The target is an HPt domain-containing protein from Vibrio.

Target sequence: MVGEENVNEMLCGYRKSLLEALNKLSNAFCGNQVEVIHHISHTMKSSSRFVGADVLAFEFQKLEAATDNLTNVTQDTEFSISSINDQSKLLLDEINQYMNK

Starting binder: SNSKFASEYIKSDDPTEYFLNNMKKAFDDPEDGFQEKIEEEYSEEELKELAKKALNDPKKFKLFNDFILNGGNDIEEFKEIAKEILN

This is the structural model for those sequences.
């Protein structure tokens, strides 16, 4: 059984990783660093699946696929990152509420 | 929305199976074949034992959690972590 201490550790680490990923995605988009966006998407897809954040995991999977073999960021890249930011805000609020109970 | 992820971990009827399934989902990547490499190295029974031991020891859980959060996909690194967890 996963104890509450282990769940809190998992969520604390994931929260930190998600916040860092959002900042890195913004910087990589502005810098036209498509391979960086792809790598971040891959990592966050995996960690989102592990914590059971399946909606956000699917969003990262879509961004990972959209940036595979892509040379330059596109409007679709921007839309994906915007959607990820919106969904991440909802998840972060949920994590914060859970951890403050 | 993402509203139920933490509660499903805590309230699961079979937390070891839930952990194992989430682990497999996290590593299921056709580009690097990492889940296939794990299945080549470990039986289902070994993976269940790994999951059980990680769930019952915060230090072992942290090793595994950190591997995933860092985007771990190196089979030799996974084997070192699994050795520590199963020990």
């Amino acid at each position: 059984m996963v104890g509450e201490e282990n769940v809190n550790e998992m969520l604390c680490g994931y929260r930190k990783s998600l916040l860092e990923a959002l900042n890195k995605l913004s910087n990589a988009f502005c810098g036209n660093q498509v391979e960086v966006i792809h790598h971040i998407s891959h990592t966050m897809k995996s960690s989102s699946r592990f914590v059971g954040a399946d909606v956000l995991a699917f969003e990262f999977q879509k961004l990972e696929a959209a940036t595979d073999n892509l040379t330059n960021v596109t409007q679709d890249t921007e839309f994906s990152i915007s959607s990820i930011n919106d969904q991440s805000k909802l998840l972060l609020d949920e994590i914060n509420q859970y951890m403050n109970k | 929305s993402n509203s139920k992820f933490a509660s499903e971990y805590i309230k699961s009827d079979d937390p070891t199976e839930y952990f194992l399934n989430n682990m497999k989902k996290a590593f299921d990547d056709p580009e690097d074949g990492f889940q296939e490499k794990i299945e080549e190295e470990y039986s289902e029974e070994e993976l269940k034992e790994l999951a059980k031991k990680a769930l019952n020891d915060p230090k072992k859980f942290k090793l595994f959690n950190d591997f995933i959060l860092n985007g771990g996909n190196d089979i030799e690194e996974f084997k070192e972590i699994a050795k520590e967890i199963l020990n």

All structures and binding effects here are predictions, not measurements, and may be mistaken.

Problem: What happens when the binder takes P15W in helix 2 and D29S in a loop?

Solution: Predicted binding is about the same, so the start remains the running best. W15 gains contact with the target's G3 and V7. S29 avoids a like charge at target E64 but gives up a salt bridge to K45 and a hydrogen bond to H42. Gains and losses may cancel.

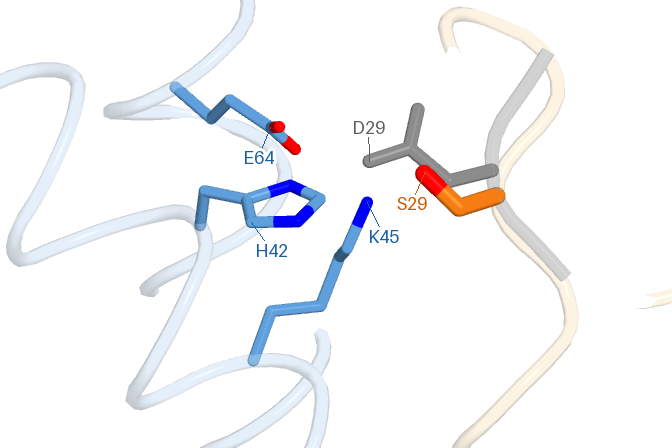
D29S, with the old side chain gray, the new one orange, and target H42, K45 and E64 blue. These views use one predicted model apiece and draw its polar contacts as dashes; a bond that most other predictions lack is treated as absent in the text.

Problem: How does the loop swap S3F fare alongside K25Y in helix 2?

Solution: The result is a better predicted binder and becomes the running best. S3 reaches only target E94, whereas F3 also nestles against L11, L91, I95 and Y98. Y25 loses the lysine's salt bridge to target D54, so covering that largely hydrophobic patch is the likelier source of the gain.

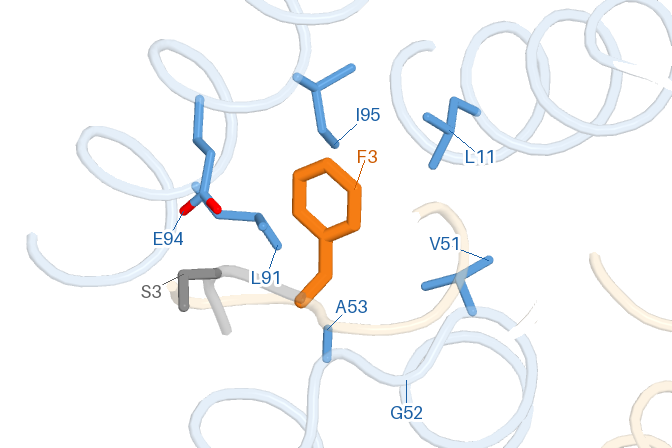
S3F near target L11, L91, E94 and I95, with the old binder laid onto the new pose.

Problem: What about A6L in helix 1 and A26G in helix 2?

Solution: This variant is expected to be a weaker binder and is set aside. L6 trades target Y98 for L11 and V51, while G26 loses contact with target F50. Leucine's bulk or glycine's tendency to loosen helices could be responsible.

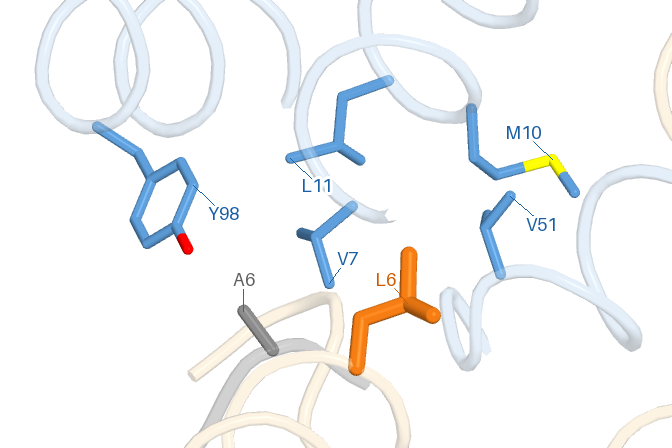
A6L among target V7, L11, V51 and Y98.

Problem: What does N22Q, in helix 2, do alone?

Solution: It gives a better predicted binder and is carried forward. N22 hydrogen-bonds to the backbone of target F50; Q22 bonds to the backbones of both R49 and F50 and rests against F50. The extra methylene probably gives the amide the reach it needs.

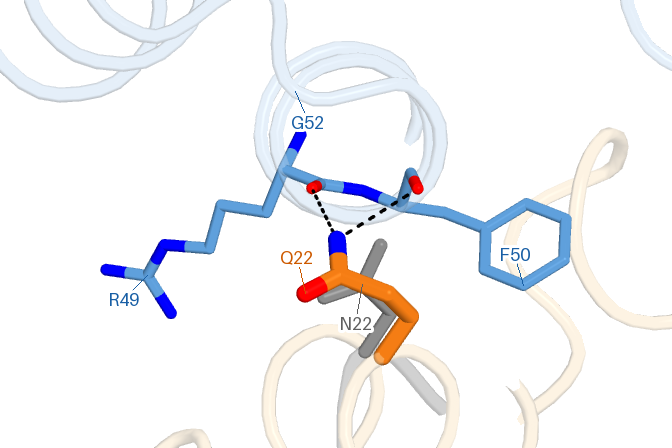
N22Q beside target R49, F50 and G52.

Problem: What if Y25K returns lysine to helix 2?

Solution: Expected binding hardly changes, and Y25 stays. K25 forms a salt bridge with target D54, but the binder's K4 loses its own to the same residue. The tie suggests that S3F supplies the gain in the second round.

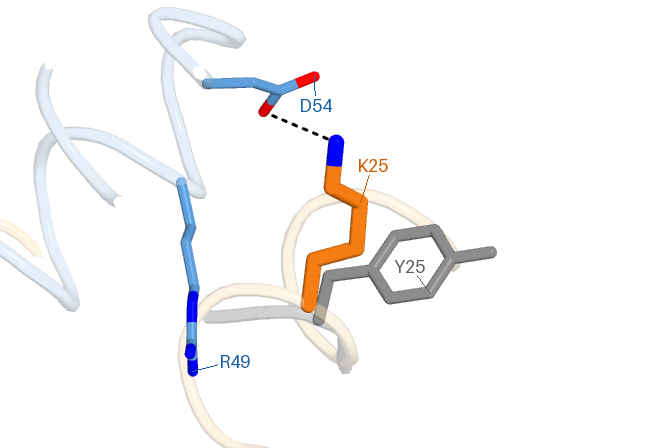
Y25K with target R49 and D54.

Problem: How do F3Y in the opening loop and F5H in helix 1 compare with the running best?

Solution: They make a comparable predicted binder, and neither is kept. Y3 holds the same target patch apart from Y98. H5 leaves target M10 and V51 for G52, while other helix 1 residues gain contacts that may compensate.

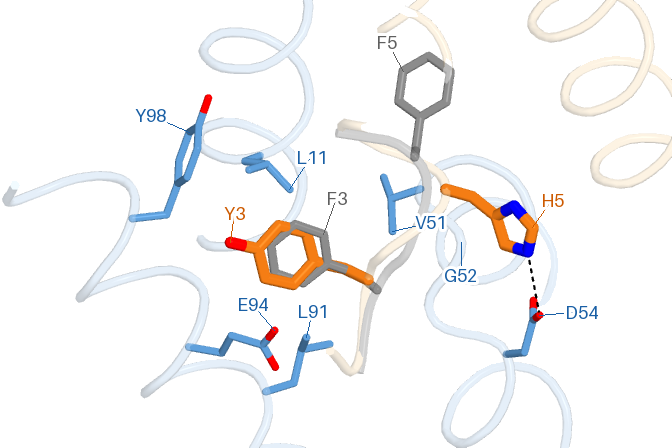
F3Y and F5H near target L11, V51, G52, L91 and E94.

Problem: What comes of I10R in helix 1 with L55V in helix 4?

Solution: Predicted binding is level, so the running best stands. Where I10 only grazes target Y98, R10 hydrogen-bonds to it and forms a salt bridge with E4. The cost of drawing charged groups out of water may offset these bonds. V55 keeps the backbone hydrogen bond to target N6.

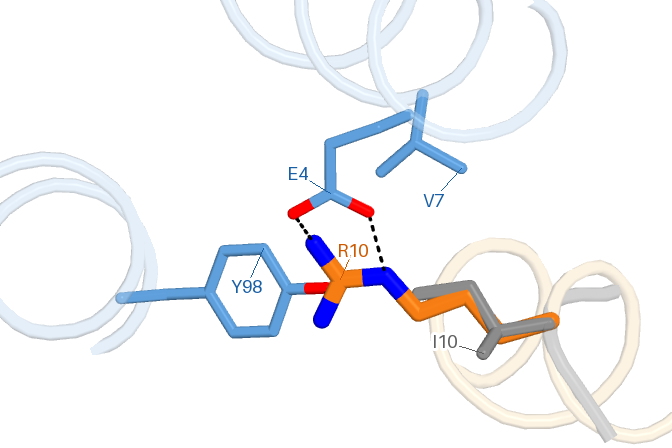
I10R with target E4, V7 and Y98.

Problem: Where does F3S in the opening loop, paired with K52E in helix 4, leave the design?

Solution: It is a poorer predicted binder, and both swaps are dropped. S3 abandons the hydrophobic patch for target G52 and A53. Binder position 52 has no lasting contact either way, which again points to the ring at position 3.

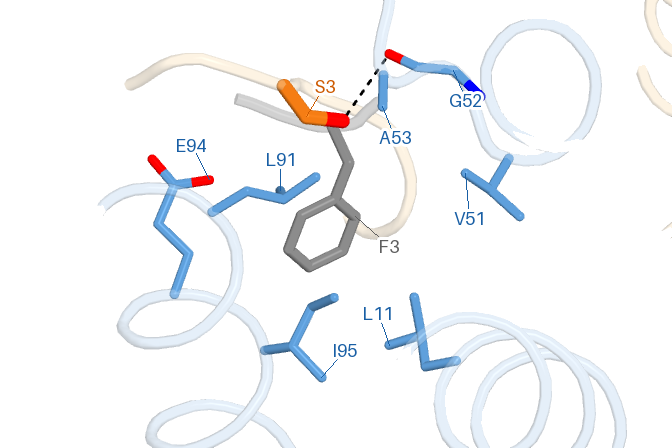
F3S near target L11, G52, A53, L91 and I95.

Problem: What is the effect of F5W in helix 1 and P58K in helix 5?

Solution: The variant is expected to bind about equally well and is not adopted. W5 still lies against target M10 and V51, though the backbone bond to V51 goes, and K58 loses proline's contact with target E5. Position 5 seems to have room for a larger ring.

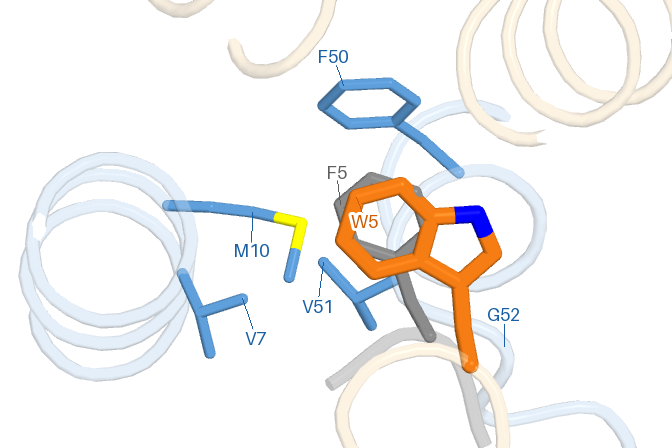
F5W among target V7, M10, F50 and V51.

Problem: How does a round with I10F in helix 1 and F64I in helix 5 turn out?

Solution: This design is expected to be a far stronger binder and becomes the running best. F10 settles onto target G3, E4 and V7, plausibly because glycine leaves room for a flat ring against the helix. Neither residue at binder position 64 steadily touches the target, but an effect through the fold is possible, so the credit cannot be divided.

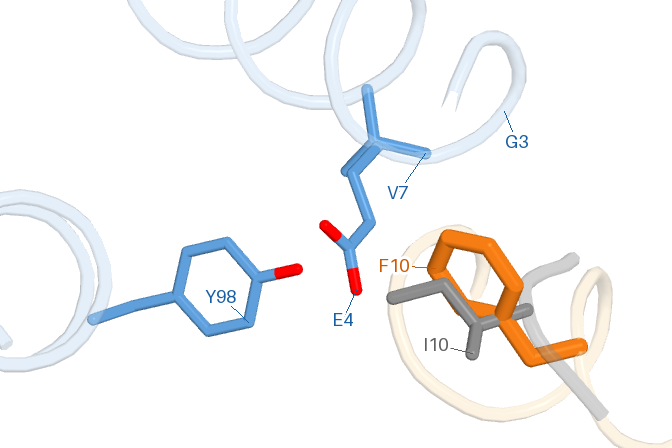
I10F with target G3, E4, V7 and Y98.

Problem: What follows from Q22E in helix 2 and the loop swap G71Q?

Solution: A far poorer predicted binder results, and it is discarded. Glutamate lacks the amide's hydrogen-bond donor, and the bonds to the backbone of target R49 and F50 disappear. That loss is a likely cause, although Q71, now pressing on target H42 and T43, may contribute.

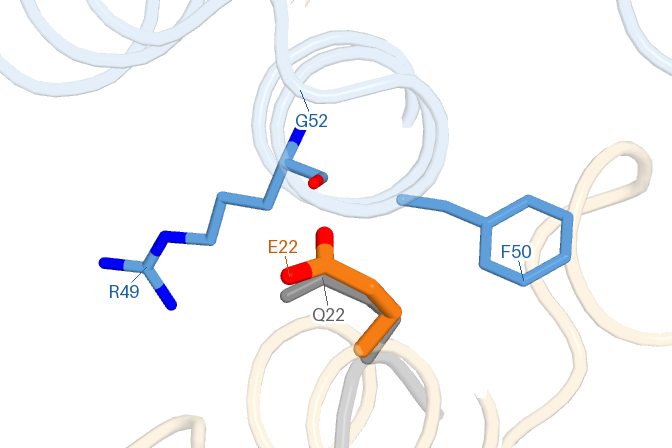
Q22E beside target R49, F50 and G52.

Problem: What if the binder takes D28E in a loop and I68E in helix 5?

Solution: It is expected to be a much weaker binder, so neither swap stays. E28 preserves the backbone hydrogen bond to target R49. E68 still meets target F50, but puts a charge where isoleucine offers a nonpolar surface, which is probably costly.

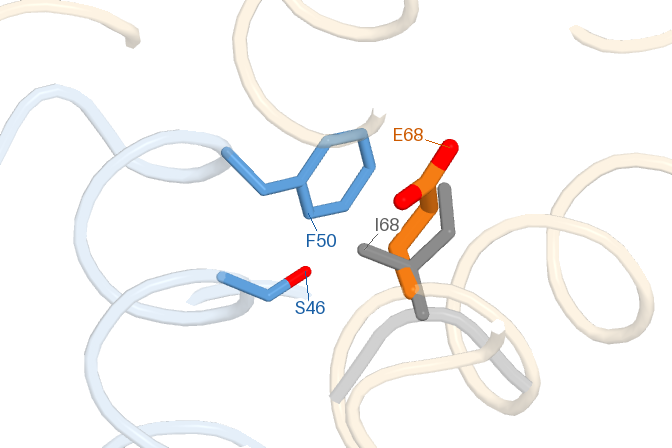
I68E next to target S46 and F50.

Problem: How does F5H in helix 1 fare with the loop swap D28P?

Solution: The pair makes a far poorer predicted binder and is rejected. H5 loses the contacts with target V7, M10 and V51. Proline, which has no backbone NH, loses the hydrogen bond to target R49. Since F5H is tolerated alongside F3Y, suspicion falls on D28P, though the surrounding design also differs.

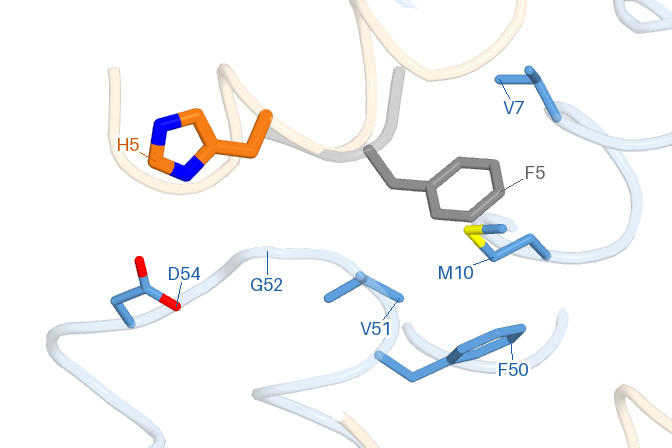
F5H near target V7, M10, V51, G52 and D54.

Problem: What does A6L in helix 1 do together with Y25W in helix 2?

Solution: A weaker binder is expected, and the running best is unchanged. L6 adds contacts with target V7 and L11, but the binder's F3 loses target Y98. W25 stays against target R49 without tyrosine's hydrogen bond to D54. Both rounds with A6L fall behind, hinting at crowding, but neither isolates it.

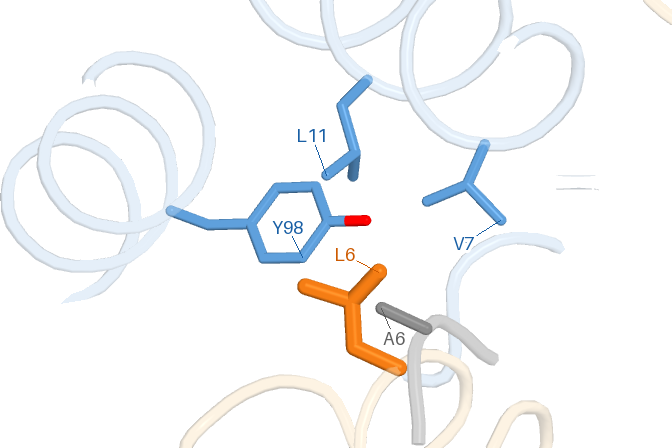
A6L with target V7, L11 and Y98.

Problem: And F3I in the opening loop, with M23E in helix 2?

Solution: This is a poorer predicted binder and is not kept. I3 covers most of the hydrophobic patch but misses target Y98. So does the tolerated Y3, so that loss alone is no explanation. The missing ring may matter, as may E23 placing a charge near target F50.

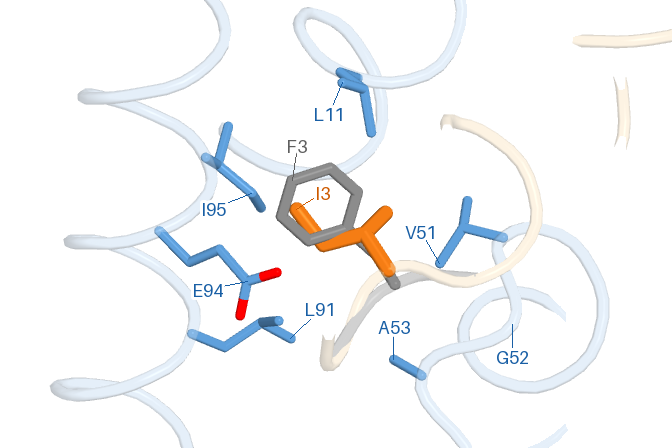
F3I among target L11, L91, E94 and I95.

Problem: What results from Y9T in helix 1 and F61Y in helix 5?

Solution: The variant is expected to be a far weaker binder and is set aside. T9 loses a light touch on target G3 and V7, while Y61 keeps target N6 and E9 but loses M10. Reduced nonpolar contact may contribute, though these small changes do not readily explain so large a drop.

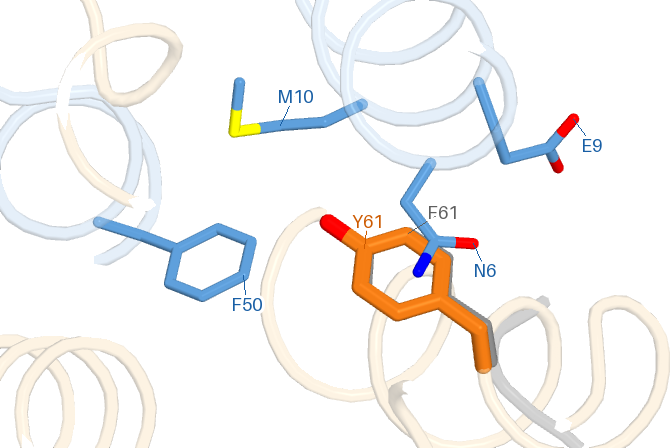
F61Y near target N6, E9, M10 and F50.

The overall best carries S3F, I10F, N22Q, K25Y and F64I. It is a far better predicted binder than the start, with a confidently modelled interface.

Final binder: SNFKFASEYFKSDDPTEYFLNQMKYAFDDPEDGFQEKIEEEYSEEELKELAKKALNDPKKFKLINDFILNGGNDIEEFKEIAKEILN

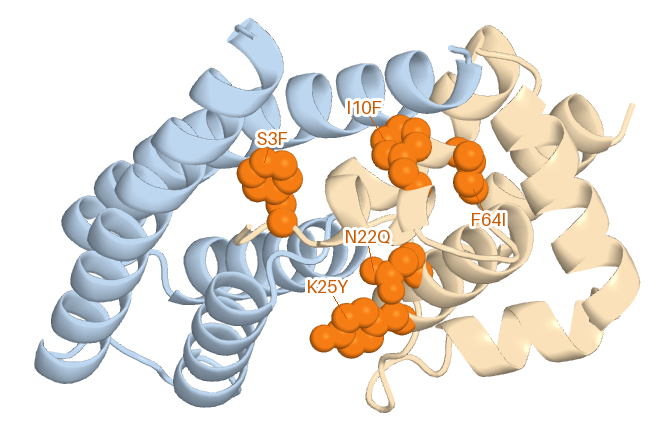
The final complex, with the target pale blue, the binder pale orange and side chains that differ from the start as orange spheres.

The predictions favor an aromatic ring at binder position 3 for the target patch around L11, L91 and I95, and glutamine at 22 for the backbone of target R49 and F50. They also favor phenylalanine at 10, lying over target G3 and V7, tested only together with isoleucine at 64. Nonpolar side chains support the rest of the interface: binder F5 and F61 meet target M10, while binder F19, A26 and I68 surround target F50.

On the evidence of paired swaps, the predictions disfavor glutamate near target F50 (binder positions 22, 23 and 68), serine or isoleucine at 3, leucine at 6, proline at 28, and Y9T with F61Y. New salt bridges from binder positions 10 and 25 bring no clear predicted gain.